The target was a DUF2620 domain-containing protein, with the sequence: MTKILTGGVGKAEVTEAIGKLGIDSLDVVASSDMDAAMKLRAGQADYYLGTCHTGAGASLGVLVGLMGSAACHTFGRSVPTEEKITELLADGKKVFGFSMDQIDVIAPLMARAIAARG

The starting binder was an antibody Fv, with heavy and light variable domains: VH: EVQLLESGGGLVQPGGSLRLSCAASGFTVSTYRMSWVRQAPGKGLEWVSSIGVIPGLTYYADSVKGRFTISRDNSKNTLYLQMNSLRAEDTAVYYCARVYIELPGGGNAMDVWGQGTTVTVSS VL: QAVLTQPASLSASPGASASLTCTLRSGFNVDEYWIYWYQQKPGSPPQYLLRYFSDSDKQQGSGVPSRFSGSKDASANAGILLISGLQSEDEADYYCMIRHLLRAVFGGGTKLTVL

The predicted pose of the binder on its target:
Amino acid sequence: MTKILTGGVGKAEVTEAIGKLGIDSLDVVASSDMDAAMKLRAGQADYYLGTCHTGAGASLGVLVGLMGSAACHTFGRSVPTEEKITELLADGKKVFGFSMDQIDVIAPLMARAIAARG
Amino acid sequence: EVQLLESGGGLVQPGGSLRLSCAASGFTVSTYRMSWVRQAPGKGLEWVSSIGVIPGLTYYADSVKGRFTISRDNSKNTLYLQMNSLRAEDTAVYYCARVYIELPGGGNAMDVWGQGTTVTVSS
Amino acid sequence: QAVLTQPASLSASPGASASLTCTLRSGFNVDEYWIYWYQQKPGSPPQYLLRYFSDSDKQQGSGVPSRFSGSKDASANAGILLISGLQSEDEADYYCMIRHLLRAVFGGGTKLTVL
């Protein structure tokens, strides 16, 4: 069971979007920045998806500070390709930021790519 | 050529029901976010509802929530708006619109609009 | 209290410029939103013109002349549609739009008259 934490202004919306996909291997739960960072470091969660108005995610600052910049990636206001997401996951990224305007596009792309890793 | 064509408008009494259709050609509706936008006579544009790519992911304006249902039939490449418990204030031209999601730029513009179908709610 | 406020009408001469404003209500910061603009001529559906976030993040709609451009006035909390070199065919209604948590919100529209 892969555990995904959601954060930022659209965390409820990301949680709902991923939940509606019905992917049995994923467990998606809304969190806060500090709680998410602690759980990721303890191995109690696998990924964090953060949202904000501009796509950088205010939560990424806390997660960069606690997880290191190498574990974090922001799409900003852009929508990534599936290939780009696969590359980022293979590179060990755990923390992703994106715009609340793109939740219904990016959330399912992230969820499917995470699930495909097993 | 990308086109949208609405149909199903008409005259209906308050409390009645109506189903609008939006037939799409030149693209696959299931791969885009789709919206309904209405315009009351002499008034501005009002967003009504959107349906995302994920099955069951739908959004509604507060003024229609609980009364209207957006859906699509992928085999017919058609978007629907089921309107129940209609009120006089629902009188409008109803447009369907495709929401373009620019990759990698991430845009959310309503880039293709239909010609509209008129709904009149009157006794 | 409307989220987006536009003046009801504006007049300008052919060849001049028109500046159409879209003011966000207190509690919304224009710097945090894409501002989308649509043109609607009588009897026709709206057509997408452009969107503007910043000078480095903007997009012109397909076939939209470069004399249409977007900007923001942060001190007024407003998005701006600038139309330079006005032509008679620019006479239309203009709507701004933002997105907030997957919902779209339109302004009330501005009727532009070219005299």

The site combined target helices, bearing Ala17, Lys20, Leu21 and Asp104, with loops around His53, Arg77 to Val79, and Met100 to Gln102. In the starting model, heavy CDR-H2 lay against the helices and CDR-H3 reached the loop at target Val79, while the light chain covered target His53, Arg77, Met100 and Ile103. Residues are numbered sequentially along each chain, not by an antibody convention. All structures and binding effects described here were computed, and none was measured. In each round, a mutation was made in the best design so far, termed the reference.

## Round 1: heavy P104D

With heavy P104D, the binder was predicted to hold the target more loosely than the starting design. Heavy Pro104, in CDR-H3, had hydrogen bonded through its backbone to target Ser78 and the main chain of Val79. The variant could not be placed reliably on the target. Proline restricts backbone motion, so aspartate may have loosened a loop shape suited to this pairing.

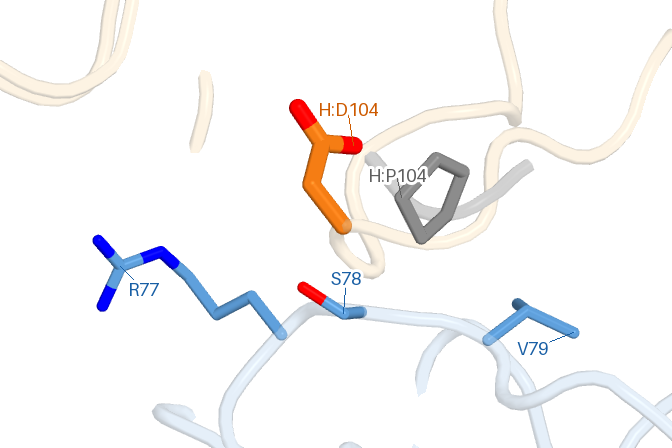
Heavy P104D laid onto the reference pose near target Arg77, Ser78 and Val79, with the old side chain gray, the new one orange and target residues blue. In every panel, a dashed line is a polar contact in that particular model; the text follows the consensus of the predictions, so the two can differ.

## Round 2: light D57Q

Benchmarked against the reference, light D57Q ranked far lower for predicted binding. Light Asp57, in CDR-L2, had formed a salt bridge with target Arg77. Glutamine can hydrogen bond but is longer and uncharged. Loss of the charge pair was a likely cause, although the variant's binding geometry remained uncertain.

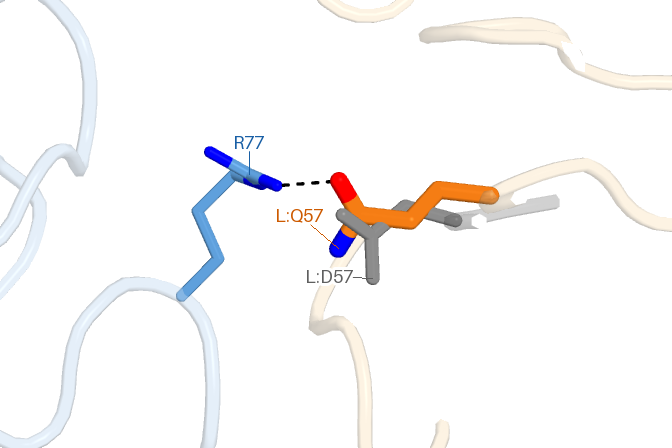
Light D57Q beside target Arg77.

## Round 3: light D57A

The predicted affinity conferred by light D57A trailed that of the reference by a wide margin. Alanine removed the carboxylate that had paired with target Arg77, and no dependable complex emerged. Since a small side chain fared poorly just as glutamine had, the missing negative charge offered a better explanation than crowding.

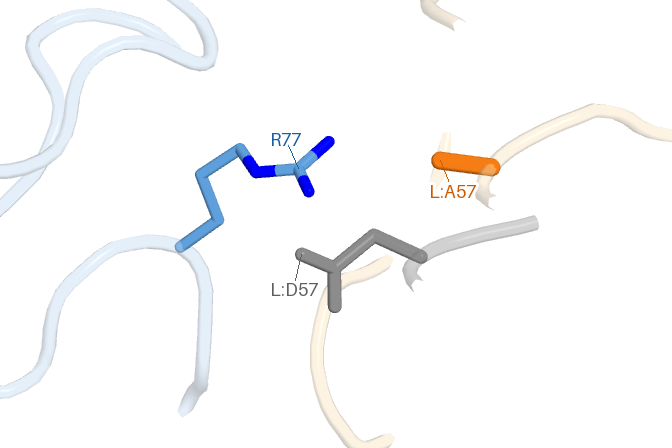
Light D57A beside target Arg77.

## Round 4: light H100M

As for light H100M, the binder was expected to bind much more loosely. Light His100, in CDR-L3, had only grazed target His53 and Met100, and the methionine variant had no well-defined placement. Such slight contacts did not explain so large a loss.

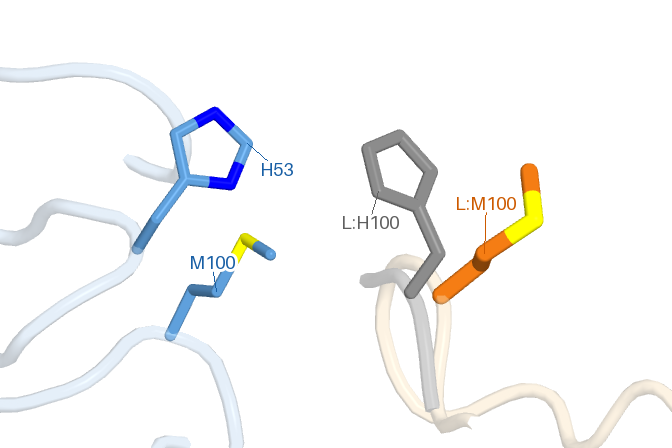
Light H100M laid onto the reference pose, with target His53 and Met100.

## Round 5: light H100Y

Set against the reference, light H100Y ranked far lower for computed binding. Tyrosine kept an aromatic ring where histidine had skirted target His53 and Met100, but its own contacts could not be assigned. Neither a flexible chain nor a larger ring substituted for histidine, whose compact, polar ring may have helped to shape CDR-L3.

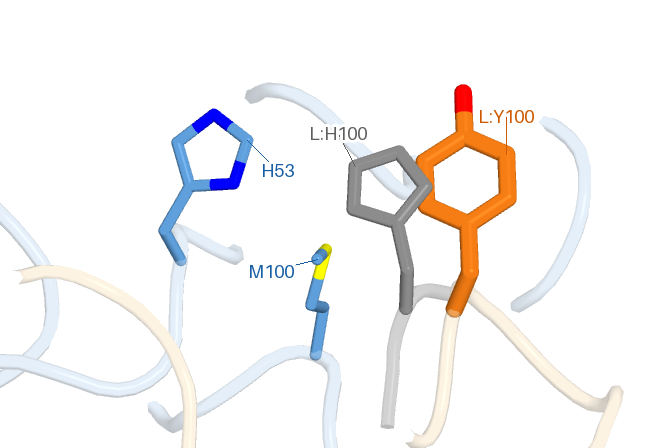
Light H100Y near target His53 and Met100.

## Round 6: heavy I54V

The modelled affinity conferred by heavy I54V exceeded that of the reference. Heavy Ile54, in CDR-H2, had rested on a hydrophobic patch formed by target Ala17, Leu21 and Pro108. Valine, also β-branched but one carbon smaller, retained Leu21 and Pro108 and gave up Ala17. Elsewhere, heavy Asn108 lost its hydrogen bond to the backbone of target Asp101.

These losses did not account for the gain, though the smaller residue may have sat more easily against the helices. The mutation was carried forward into the new reference.

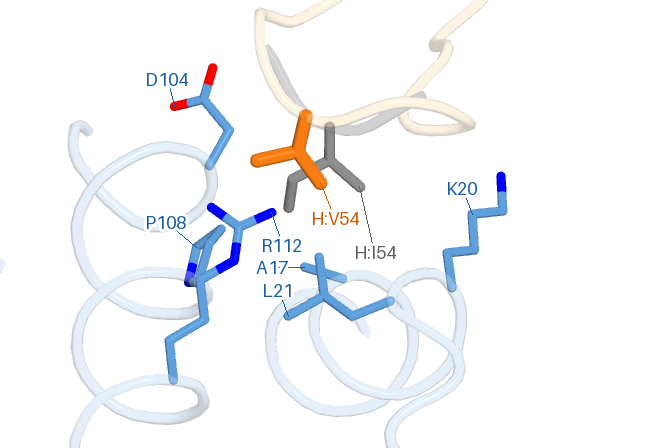
Heavy I54V among target residues including Ala17, Leu21 and Pro108.

## Round 7: light L101F

With light L101F, the binder was predicted to bind far more loosely than the new reference. Light Leu101, in CDR-L3, had lain against target Glu13 and Met100, whereas the variant yielded no trustworthy arrangement. Phenylalanine is also hydrophobic, which suggested that the difficulty lay in the size or flatness of its ring.

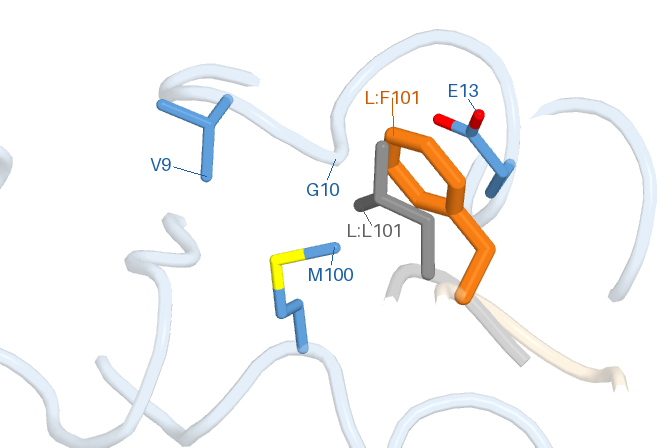
Light L101F with target Val9, Gly10, Glu13 and Met100.

## Round 8: light E32V

Compared with the reference, light E32V ranked lower for predicted binding. Light Glu32, in CDR-L1, had contacted target His53 and Thr54, and valine did the same. The unchanged partners left the decline unexplained, although a carboxylate plausibly suited these polar loop residues better than a short hydrocarbon branch.

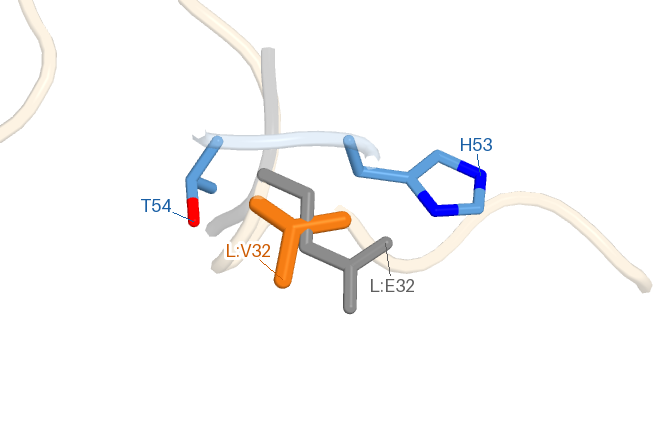
Light E32V beside target His53 and Thr54.

## Round 9: light F53N

The affinity computed for light F53N fell far short of that of the reference. Light Phe53, in CDR-L2, had leaned on target Arg77, the same residue engaged by light Asp57. An aromatic face offers arginine broad packing and potentially a cation–π interaction. The small amide of asparagine probably supplied neither, though the variant's position on the target was unresolved.

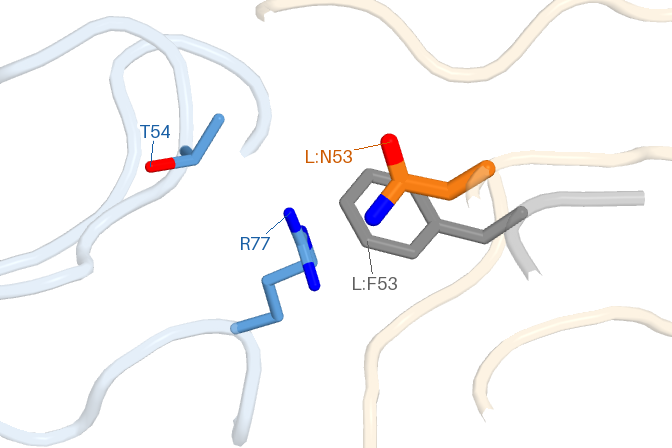
Light F53N near target Thr54 and Arg77.

## Round 10: heavy G107S

In the case of heavy G107S, the binder was predicted to bind much more tightly. At this CDR-H3 position, glycine and serine alike only brushed target Gln102. The new contacts arose elsewhere: heavy Asn108 hydrogen bonded to target Asp101, light Arg99 packed against that same aspartate, and heavy Arg33 met target Val105.

Serine permits fewer backbone conformations than glycine, so it may have acted indirectly, steadying the loop and settling nearby side chains onto the target. The design carrying heavy I54V+G107S became the reference.

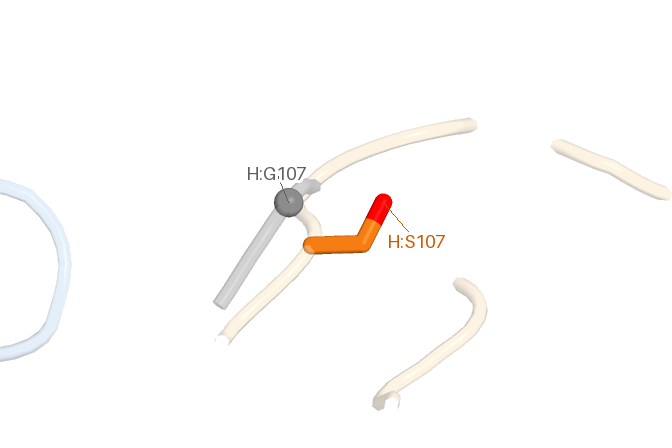
Heavy G107S, with no target residue close enough to be drawn.

## Round 11: heavy P104D

Benchmarked against the updated reference, heavy P104D ranked far lower for modelled binding. Proline had paired main chain to main chain with target Val79, whereas aspartate merely skimmed target Ser78. Heavy Leu103 took over the bond to Val79, and heavy Gly56 gained a backbone hydrogen bond to target Lys20.

However, heavy Arg33, Tyr59 and Asn108 lost contacts with target Val105, Asp104 and Asp101, respectively. Together with the first round, this suggested that proline held CDR-H3 in a register on which other parts of the interface depended.

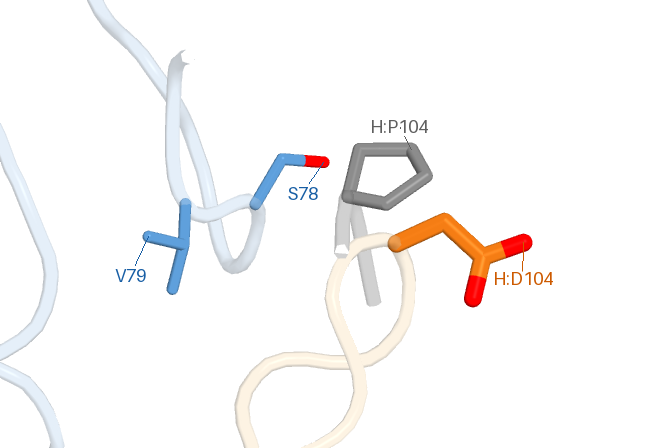
Heavy P104D beside target Ser78 and Val79.

## Round 12: light R99F

The expected affinity conferred by light R99F trailed that of the reference. Light Arg99, in CDR-L3, had packed against target Asp101, hydrogen bonded to its backbone and formed a salt bridge with target Asp104. Phenylalanine, lacking both charge and side-chain donors, kept only marginal contact with Asp101 and appeared poorly matched to this acidic patch.

Heavy Arg33, Leu57 and Tyr59 also lost their packing against target Val105, Lys20 and Asp104, respectively. A new backbone hydrogen bond from heavy Gly56 to target Lys20, and contact between light Leu101 and target Val9, evidently did not compensate.

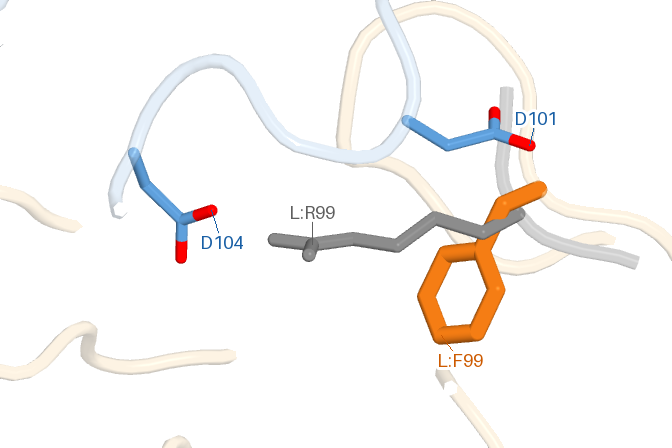
Light R99F with target Asp101 and Asp104.

## Round 13: light L102Y

With light L102Y, the binder was predicted to hold the target far more loosely. Light Leu102, in CDR-L3, had nestled against target Glu13, Ile103 and Asp104, all in helices. No reliable pose was obtained for the variant, but such a surface may have left little room for a long, rigid phenol group.

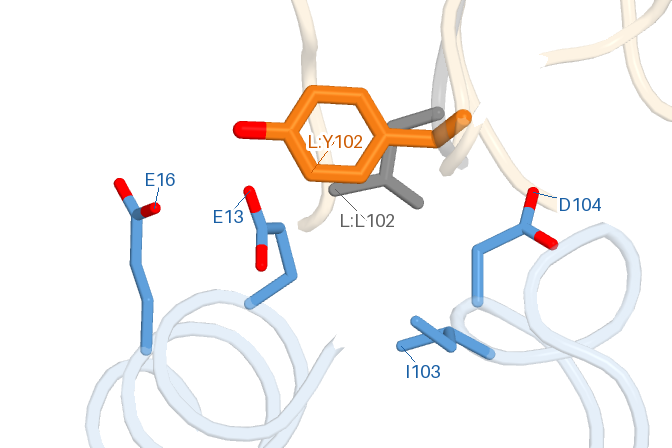
Light L102Y among target Glu13, Glu16, Ile103 and Asp104.

## Round 14: light L102F

Relative to the reference, light L102F ranked far lower for computed binding. Leucine's fit against target Glu13, Ile103 and Asp104 again gave way to an uncertain complex. Because phenylalanine lacks the hydroxyl of tyrosine, the two results pointed to the bulk or shape of the ring as the shared problem.

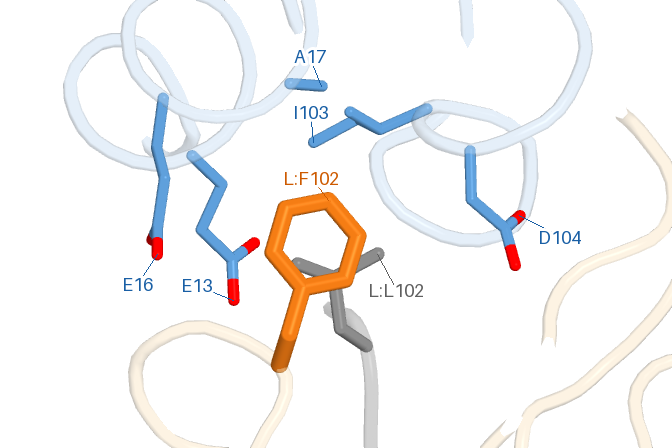
Light L102F among target Glu13, Glu16, Ala17, Ile103 and Asp104.

## Round 15: light E32Q

The affinity predicted for light E32Q lay far below that of the reference. Glutamine nearly matches the shape of the glutamate that had rested on target His53 and Thr54, yet the variant could not be positioned with confidence. Both this mutation and E32V removed a negative charge, suggesting an electrostatic role even though no salt bridge was modelled. The contacts did not explain the larger penalty for glutamine, and the two were tested on different references.

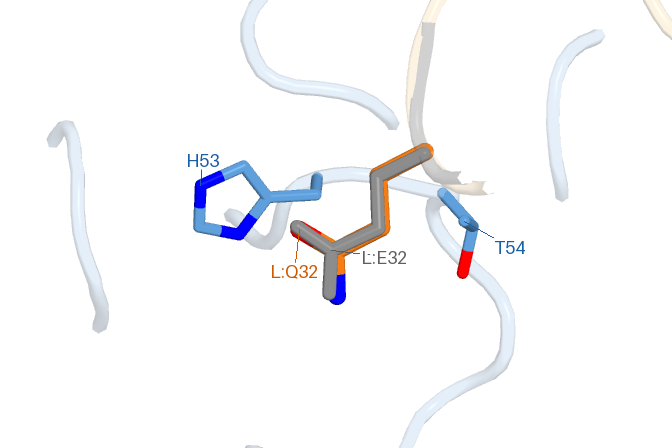
Light E32Q laid onto the reference pose, with target His53 and Thr54.

## Round 16: heavy N108K

As for heavy N108K, the binder was expected to bind much more loosely. Heavy Asn108, in CDR-H3, had hydrogen bonded to target Asp101, and no credible placement was found with lysine. A positive charge might seem suited to an aspartate, but lysine was perhaps too long for a space that fitted a short amide.

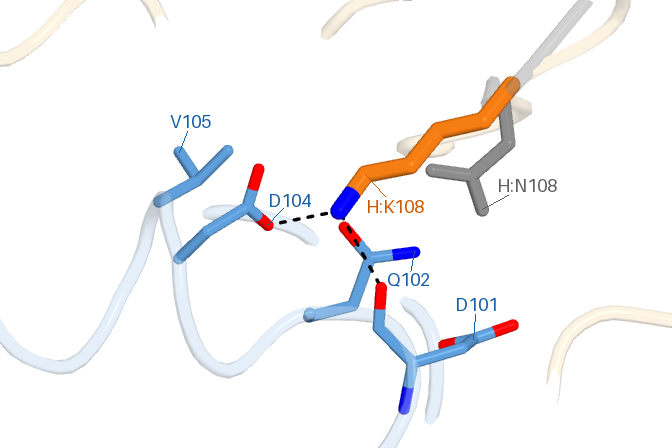
Heavy N108K near target Asp101, Gln102, Asp104 and Val105.

## Round 17: light R99Q

Benchmarked against the reference, light R99Q ranked lower for predicted binding. Glutamine made only glancing contact with target Met100 and Asp101, forfeiting arginine's hydrogen bond to the Asp101 backbone and its salt bridge with target Asp104. Heavy Leu57 shifted from target Lys20 to Glu16, and heavy Arg33 and Tyr59 lost the same packing as with R99F. Since polar and aromatic replacements both fell short, arginine's reach and positive charge probably mattered.

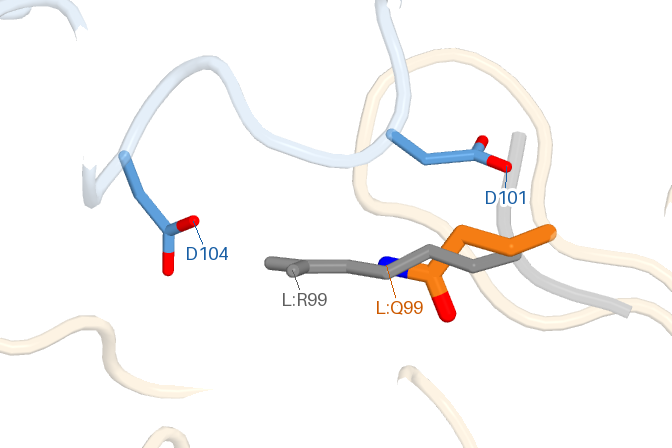
Light R99Q with target Asp101 and Asp104.

## The resulting design and the target's preferences

The best design carried heavy I54V+G107S with an unchanged light chain. It ranked far above the start for predicted binding, and its interface was modelled with moderate confidence.

Its sequence was: VH: EVQLLESGGGLVQPGGSLRLSCAASGFTVSTYRMSWVRQAPGKGLEWVSSIGVVPGLTYYADSVKGRFTISRDNSKNTLYLQMNSLRAEDTAVYYCARVYIELPGGSNAMDVWGQGTTVTVSS VL: QAVLTQPASLSASPGASASLTCTLRSGFNVDEYWIYWYQQKPGSPPQYLLRYFSDSDKQQGSGVPSRFSGSKDASANAGILLISGLQSEDEADYYCMIRHLLRAVFGGGTKLTVL

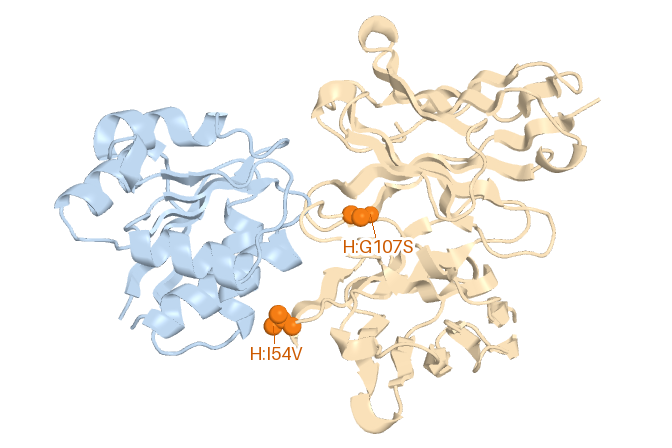
The whole final complex, with the target pale blue, the binder pale orange and side chains that differ from the start as orange spheres.

The predictions favored complementary charge in two regions. Target Arg77 was best served by an acid at light 57 together with an aromatic ring at light 53. The acidic patch of target Asp101 and Asp104 preferred arginine at light 99 and a short amide at heavy 108; heavy Arg33 also bridged to Asp104, though it was never varied. Beside target His53, glutamate was favored at light 32 and histidine at light 100.

For packing, the predictions favored modest aliphatic side chains: valine at heavy 54 against target Leu21 and Pro108, and leucines at light 101 and 102 against target Glu13, Met100 and Ile103. In CDR-H3, they favored proline at heavy 104 and serine at heavy 107, probably for their control of loop shape. On this computed evidence, the changes to avoid were neutralizing the charged light-chain contacts, replacing the CDR-L3 leucines with aromatic rings, exchanging the CDR-H3 proline for aspartate, and placing lysine where asparagine already reached the target.